An aspartate sits on a strand beside a patch of hydrophobic side chains, offering a binder both a negative charge and a backbone to hydrogen-bond with. It belongs to the target, a TNase-like domain-containing protein from a Thorarchaeota archaeon. All structures and binding effects here are computed estimates that only experiments could confirm.

Target sequence: MLNHFSEHPQKIVHPYNVFRAICTEVYDGDTYTMLVDLGFHTYVTIRVREQDIDTPEIRTKDLDEKAEGYKSRDRVRELILDKPCVIITDKDTTSFDRWIAKVSYFGEDGSLIPLGQQLIDEERAVPYVK

Starting binder, a 79-residue minibinder: MKVKNSLEFIVDMIPDEEVREEFRRDLEEIDDDDDIDIEFLERLLNYVRKNGKAMTKAPKRWIERYIERLLRELRERKQ

Computed backbone of the complex, before any changes:
């Protein structure tokens, strides 16, 4: 995957990390599969973790938390599943099999809406700060 | 978000320029989701089934499931 910012001194200008994509799976409120258009008729499938939010855990013995987790997942499915999105990937990813990204989806008027903030506003996610 | 936009994303993945442009022209004649018909979806699904290896295995499986679901939904509306 070549979509990571380099630490080279001459890397000063281009966001390499903005792509159109389509969401093909939603595992939970903050983890999704994206089919990403890399340009030049090249496409990859990646797993994305939504940046800076946390959603209730689906794999938990706490039944109230589990129910809230499914509500967040189902809401994300309503907003983005099988639909075009724009993603902005984070240069500081530490995961082998996931990328950190901010996902934006299209509102009815064609405006681009940040998914993470929308979920926070709907009380389906909370801010997550390390 | 309109189904047409998801179908446009799929058509953009077709590597054969002549075939891609033919499907793209058919989609351009569609003004909203109600104009998408079974014949178009069947032609696109058939193309993907026969030629999807050029589009990678993972995208092919998702594309087939998505179009098959749309076909199922449209056929149910005719009942």
């Amino acid at each position: 995957m070549l979509n990571h910012f380099s630490e080279h001194p001459q890397k000063i200008v281009h966001p390499y990390n903005v792509f159109r994509a389509i969401c093909t799976e939603v595992y939970d409120g903050d983890t999704y599969t994206m089919l990403v258009d890399l340009g030049f008729h090249t496409y990859v499938t990646i797993r994305v973790r939504e940046q800076d939010i946390d959603t209730p855990e689906i794999r938990t013995k706490d039944l109230d938390e589990k129910a809230e987790g499914y509500k967040s997942r189902d809401r994300v499915r309503e907003l983005i599943l099988d639909k075009p999105c724009v993603i902005i990937t984070d240069k500081d990813t530490t995961s082998f099999d996931r990328w950190i990204a901010k996902v934006s989806y299209f509102g009815e008027d064609g405006s681009l809406i940040p998914l993470g903030q929308q979920l926070i506003d709907e009380e389906r996610a909370v801010p997550y700060v390390k | 978000m309109k189904v047409k936009n998801s179908l446009e994303f799929i058509v953009d993945m077709i590597p054969d320029e002549e075939v891609r442009e033919e499907f793209r022209r058919d989609l351009e004649e569609i003004d909203d989701d109600d104009d998408i018909d079974i014949e178009f979806l069947e032609r696109l699904l058939n193309y993907v089934r026969k030629n999807g290896k050029a589009m990678t295995k993972a995208p092919k499986r998702w594309i087939e499931r998505y179009i098959e679901r749309l076909l199922r939904e449209l056929r149910e509306r005719k009942q």

The aspartate is target Asp82, and the patch includes target Ile22, Leu35 and Tyr43. The binder meets them mainly with helices 1 and 4. Every substitution is in the binder, and each variant is compared with the parent sequence, the best design up to that point.

What happens with p.Met1Leu + p.Phe9Ile + p.Tyr66Ile?

Result: The variant is expected to be a much weaker binder, and no reliable complex emerges. In the parent sequence, Met1 rests on target Lys83, Pro84 and Phe106, and Tyr66 on target Asp82. Phe9 in helix 1 spans target Arg20, Ala21, Ile22, Leu35 and Tyr43. Isoleucine may be too small to cover that surface, though the three effects cannot be separated.

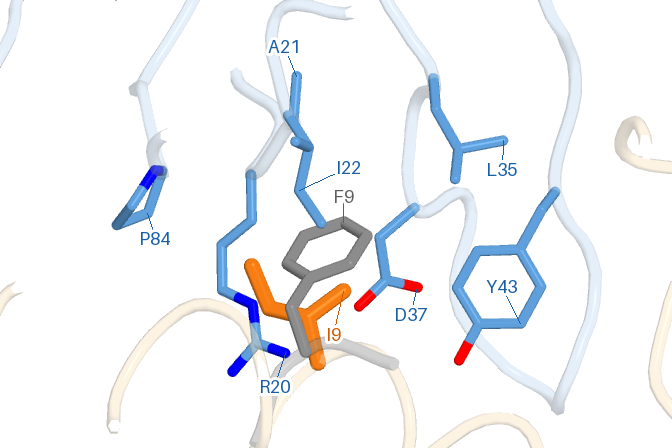
The site of p.Phe9Ile near target Arg20, Ile22, Leu35 and Tyr43, with the old side chain gray, the new one orange and target residues blue. Only one of the repeated predictions is pictured each time, with dashes for its possible hydrogen bonds; the description keeps to bonds found in a majority of the models.

What does p.Trp62Asn do in helix 4?

Result: It is expected to hurt badly. Trp62 lies against target Ile22, Thr24 and Asp82 and hydrogen-bonds to the aspartate, whereas the variant finds no dependable placement. Asparagine can still donate a hydrogen bond, so the likelier loss is the broad ring surface.

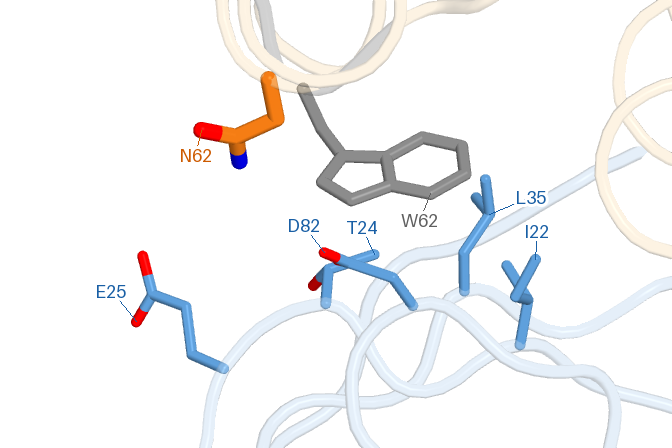
The p.Trp62Asn variant laid onto the earlier pose, near target Ile22, Thr24 and Asp82.

How does p.Ser6Thr + p.Ala54Glu + p.Trp62Phe fare?

Result: This combination is expected to help, and it becomes the parent sequence. Phe62 gives up the hydrogen bond but keeps the packing and adds target Leu35, suggesting that the ring matters more than the bond. Thr6 preserves serine's hydrogen bond to the backbone of target Asp82, and position 54 stays off the interface. Binder Arg65 gains a salt bridge to target Asp82, Phe9 trades target Tyr43 for Pro84, and Pro59 picks up that tyrosine. No single substitution can claim the gain.

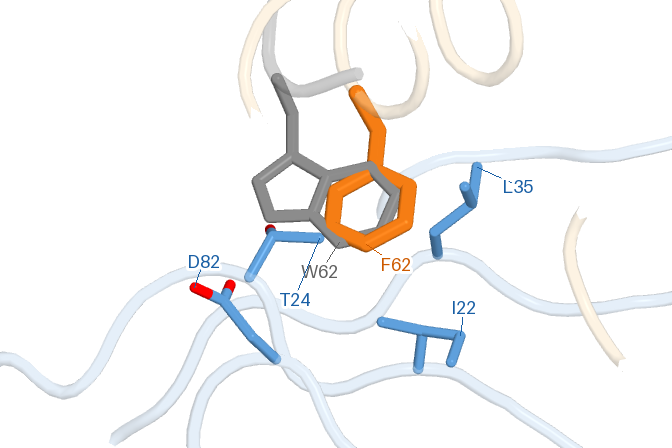
The site of p.Trp62Phe, with target Ile22, Thr24, Leu35 and Asp82.

What follows from p.Lys2Trp + p.Arg20Thr + p.Thr56Val?

Result: A far weaker binder is expected. Trp2, in helix 1, removes a positive charge near target Lys83 and packs against that lysine, Phe106, Gly107 and Glu108. Binder position 20 loses a faint touch on target His41, while position 56 still grazes target Tyr43. These contacts do not explain the drop.

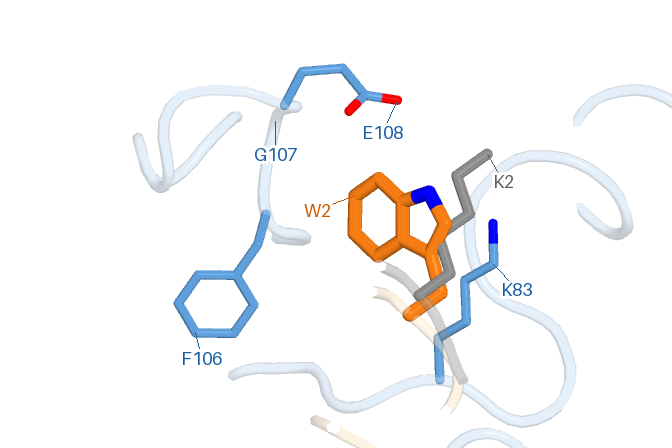
The site of p.Lys2Trp, with target Lys83, Phe106, Gly107 and Glu108.

What about p.Thr6Pro + p.Ala58Val + p.Tyr66Leu?

Result: The set is expected to hurt severely, leaving no credible bound arrangement. Proline lacks the hydroxyl that Thr6 offers the backbone of target Asp82, and it can distort a helix. Tyr66 also loses the ring that lies on that aspartate, and Ala58, which skims target Leu35 and Thr45, grows bulkier. Any of these could contribute.

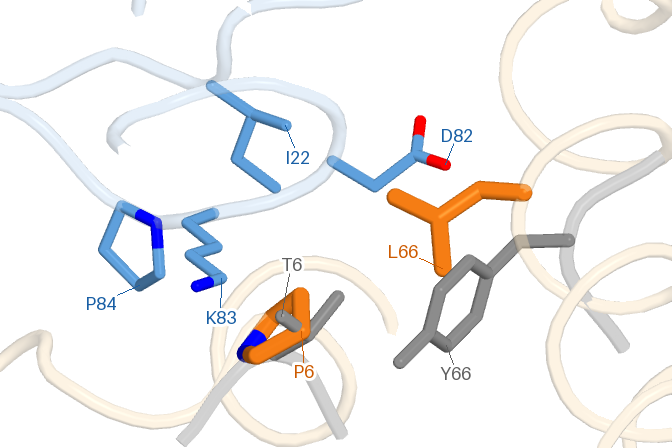
The sites of p.Thr6Pro and p.Tyr66Leu, with target Ile22, Asp82, Lys83 and Pro84.

Where does p.Asn5Asp + p.Phe62Val + p.Arg69Phe lead?

Result: Binding is expected to be much weaker, and the model cannot settle on a complex. Valine probably covers too little of the patch under Phe62. Replacing Arg69 also removes a salt bridge to target Asp82, and Asn5, which rests on target Pro84, acquires a charge.

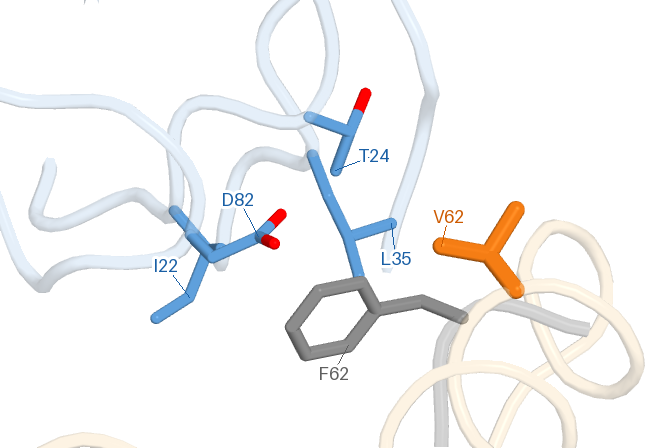
The variant carrying p.Phe62Val laid onto the earlier pose, near target Ile22, Thr24, Leu35 and Asp82.

What does p.Ala58Asp do in helix 4?

Result: It is expected to make a stronger binder and is carried forward. Alanine only brushes target Leu35 and Thr45, but aspartate hydrogen-bonds to Thr45. With nothing else substituted, that pairing of a carboxylate with a polar neighbour is the likely source of the gain.

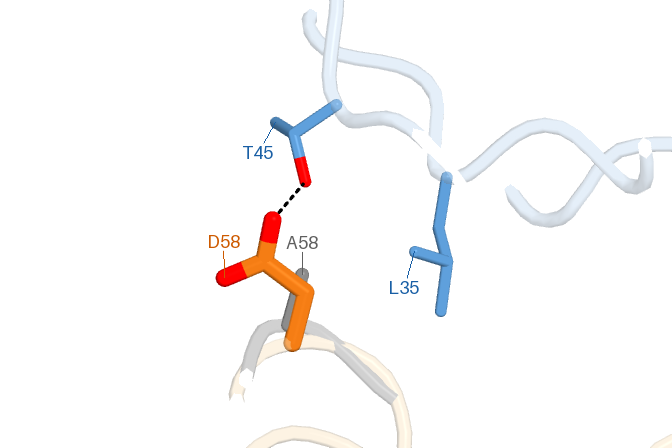
The site of p.Ala58Asp, with target Leu35 and Thr45.

How does the charge reversal p.Lys2Glu play out?

Result: It is expected to make no real difference, so Lys2 stays. The lysine has no steady partner in this parent sequence. Glutamate forms a salt bridge with target Lys83, and binder Pro59 gains contact with target Leu35. An exposed ion pair may earn little because water already satisfies both charges.

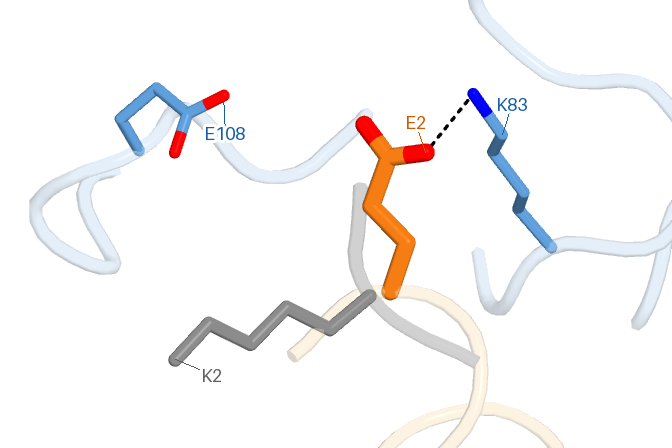
The site of p.Lys2Glu, with target Lys83 and Glu108.

What comes of p.Phe9Tyr + p.Pro59Leu + p.Phe62Tyr?

Result: Together they are expected to hurt greatly. Tyr62 hydrogen-bonds to target Asp82 and Leu59 keeps target Tyr43, but the binder shifts. Tyr9 retains only target Pro84, losing Arg20, Ala21 and Ile22, and binder Asp12 loses its salt bridge to target Arg20. The added hydroxyls or the larger leucine may not fit the original seating.

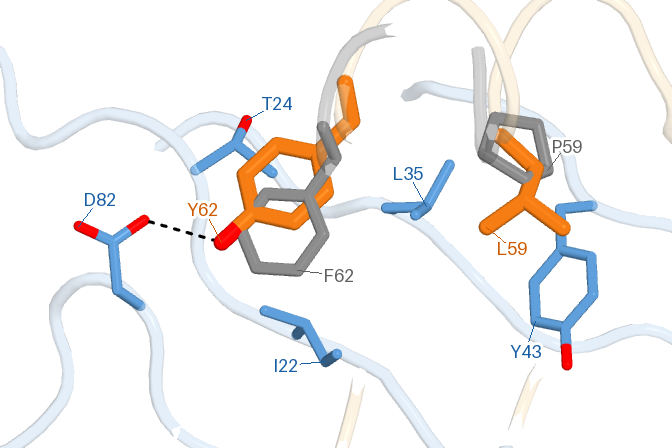
The sites of p.Phe62Tyr and p.Pro59Leu, with target Ile22, Leu35, Tyr43 and Asp82.

And p.Thr6Val + p.Pro15Tyr + p.Pro59Tyr?

Result: This variant is expected to bind far more weakly, with no trustworthy docking. Valine has threonine's shape but cannot hydrogen-bond to the backbone of target Asp82. Large rings also replace the prolines lying on target His41 and Tyr43, so the hydroxyl is only one suspect.

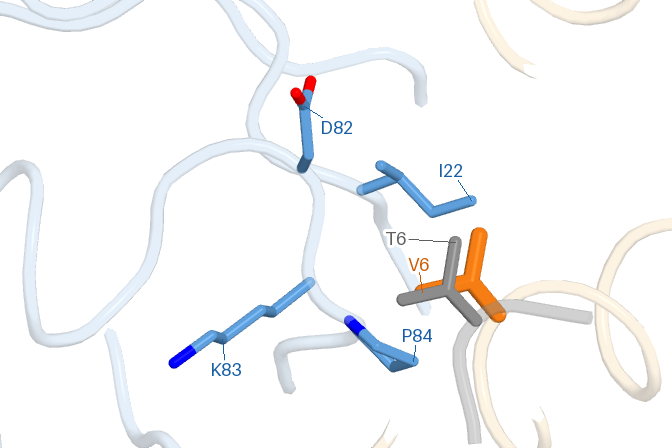
The site of p.Thr6Val, with target Ile22, Asp82, Lys83 and Pro84.

What is the effect of p.Phe9Thr + p.Arg20Ser + p.Arg65Asn?

Result: These substitutions are expected to hurt. Thr9 reaches only target Ile22, a fraction of the ring's footprint, and Asn65 gives up the salt bridge to target Asp82. Binder Ser20 loses a glancing contact with target His41. Reduced packing and lost charge pairing plausibly share the cost.

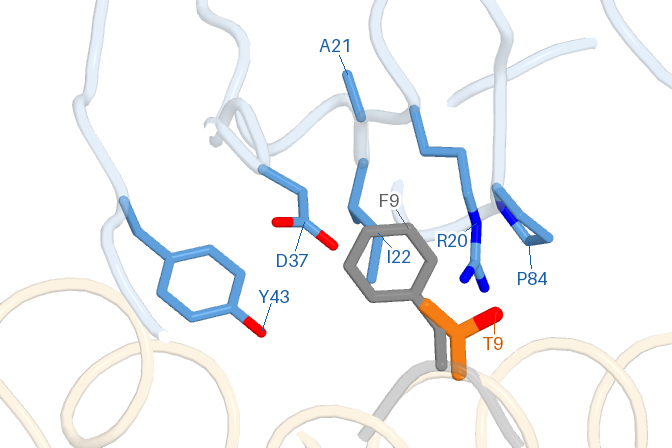
The site of p.Phe9Thr, with target Arg20, Ala21, Ile22 and Pro84.

How does p.Asp12Gln + p.Met13Leu + p.Pro59Leu compare?

Result: A much weaker binder is expected. In helix 1, neutral Gln12 drops the salt bridge to target Arg20. Leu13 hardly reaches target Tyr43, where methionine packs on both it and Leu35. Binder Phe9 also loses much of its footing. Leu59 touches target Leu35 and Tyr43, but that apparently cannot offset a loosened helix 1.

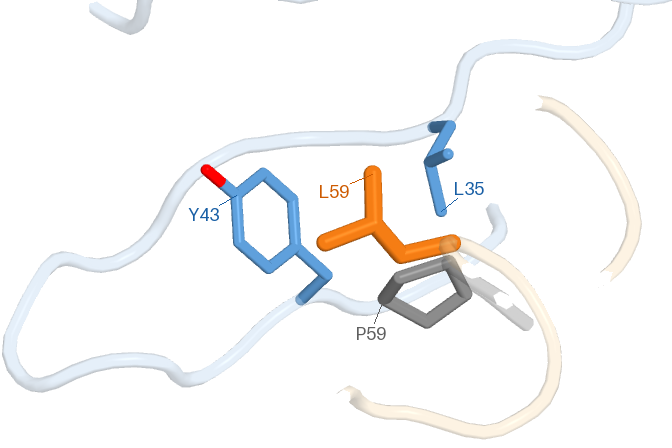
The site of p.Pro59Leu, with target Leu35 and Tyr43.

What does p.Thr6Glu do in helix 1?

Result: It is expected to hurt heavily, and no convincing complex forms. Threonine can donate a hydrogen bond to the backbone of target Asp82, which charged glutamate cannot. The longer side chain may also crowd the site and repel the aspartate.

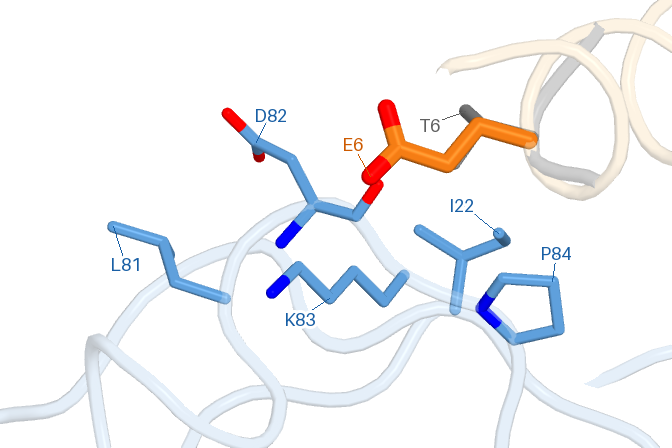
The p.Thr6Glu variant laid onto the earlier pose, near target Ile22, Asp82, Lys83 and Pro84.

What happens with p.Val19Ala + p.Thr56Gln + p.Lys78Ala?

Result: The variant is expected to be a stronger binder and becomes the parent sequence. Thr56, in the loop before helix 4, has no steady contact. The longer glutamine packs on target Thr42 and Tyr43 and hydrogen-bonds to the tyrosine's backbone, while binder Pro59 adds target Leu35. Positions 19 and 78 stay off the target, making Gln56 the likeliest contributor, though it is not tested alone.

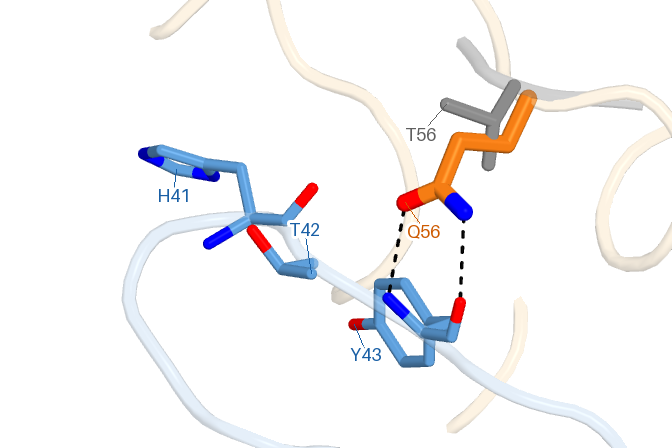
The site of p.Thr56Gln, with target His41, Thr42 and Tyr43.

What does the loop substitution p.Pro15Leu bring?

Result: Binding is expected to stay about level, and it is not adopted. Leucine turns a light touch on target His41 into real packing, but contact at this rim seems to be worth little.

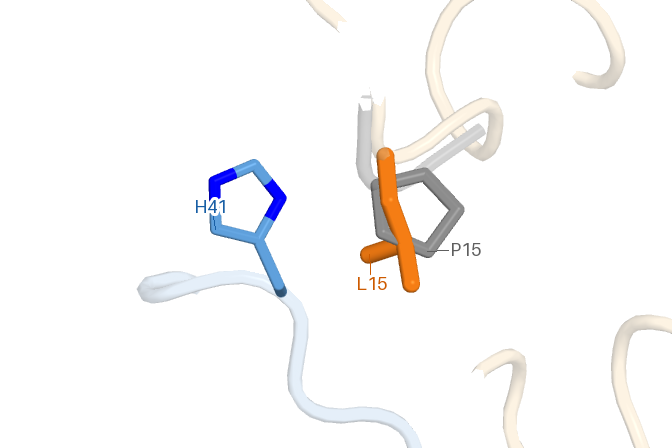
The site of p.Pro15Leu, with target His41.

How about p.Pro59Val in helix 4?

Result: It is expected neither to help nor to hurt, so proline remains. Both residues pack on target Leu35 and Tyr43, suggesting that either compact hydrophobic side chain serves.

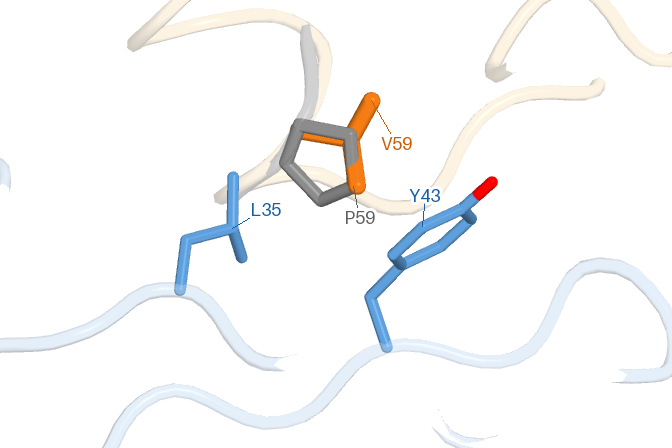
The site of p.Pro59Val, with target Leu35 and Tyr43.

What does the combination p.Pro15Leu + p.Arg49Lys + p.Pro59Val give?

Result: An essentially equal binder is expected, and the parent sequence stands. Leu15 again packs on target His41, Val59 keeps proline's partners, and position 49 in helix 3 remains out of contact. Binder Phe62 slips off target Asp82 at no evident net cost.

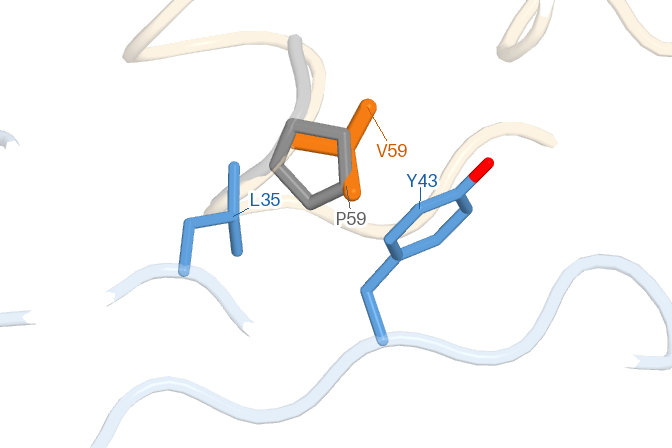
The site of p.Pro59Val in this combination, with target Leu35 and Tyr43.

What follows from p.Thr6Trp?

Result: It is expected to hurt a great deal. Tryptophan packs on target Ile22, Lys83 and Pro84 but forfeits the hydrogen bond to the backbone of target Asp82. Binder Asp12 also loses target Arg20, and Phe9 loses target Ala21, as though the bulk pries helix 1 out of place.

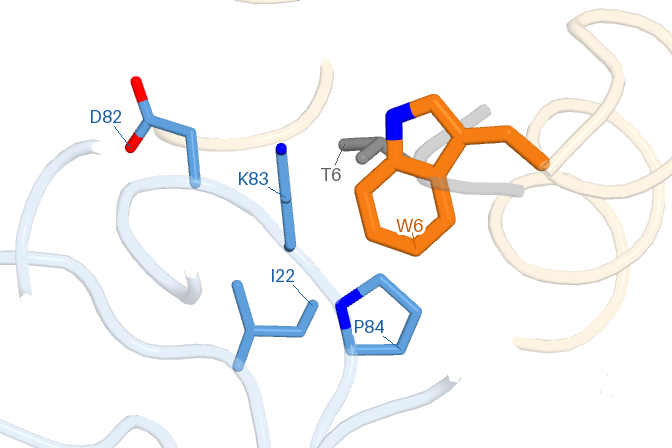
The site of p.Thr6Trp, with target Ile22, Asp82, Lys83 and Pro84.

How does p.Asn5Gly + p.Pro59Val + p.Lys60Arg fare?

Result: Little change in binding is expected, and none of the three is kept. Glycine retains only a trace of asparagine's contact with target Pro84, which therefore seems dispensable. Val59 still packs on target Leu35 and Tyr43, and position 60 has no steady partner before or after.

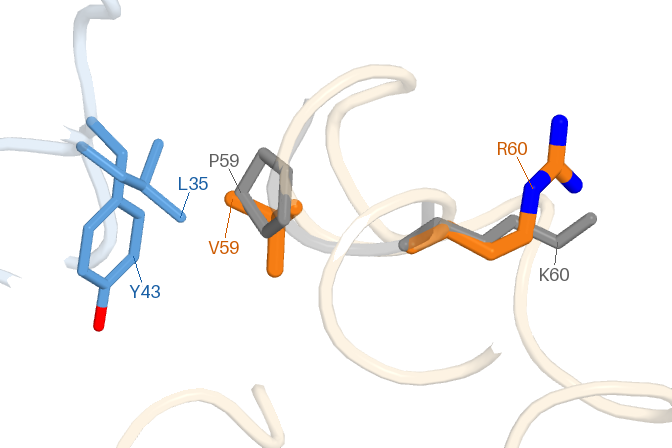
The sites of p.Pro59Val and p.Lys60Arg, with target Leu35 and Tyr43.

The best design overall carries p.Ser6Thr + p.Val19Ala + p.Ala54Glu + p.Thr56Gln + p.Ala58Asp + p.Trp62Phe + p.Lys78Ala. It is expected to be a far stronger binder than the starting design, and its interface is modelled with confidence.

Final sequence: MKVKNTLEFIVDMIPDEEAREEFRRDLEEIDDDDDIDIEFLERLLNYVRKNGKEMQKDPKRFIERYIERLLRELRERAQ

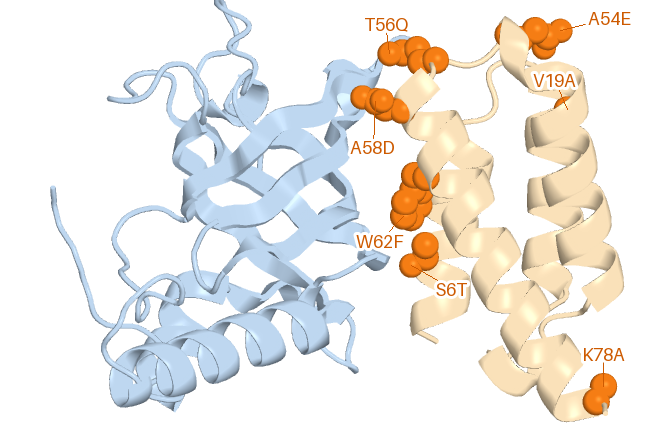
The final complex, with the target pale blue, the binder pale orange and side chains that differ from the start as orange spheres.

What does this target want? The predictions favor a hydrophobic core: phenylalanines at binder positions 9 and 62 flanking target Ile22, with Met13 and a compact proline or valine at 59 covering target Leu35 and Tyr43. Around target Asp82, they favor a small hydroxyl side chain at 6 for its backbone, arginines at 65 and 69 for its charge, and Tyr66 for packing. At the edges, binder Asp12, Asp58 and Gln56 pair with target Arg20, Thr45 and the Tyr43 backbone, respectively.

The clearest things to avoid are bulk or negative charge at position 6 and a small polar residue at 62. Shrinking Phe9, adding hydroxyls to the core rings and removing the salt bridges also look unfavorable, though that evidence comes from combined substitutions. Extra rim contacts from positions 2 and 15 bring no predicted gain.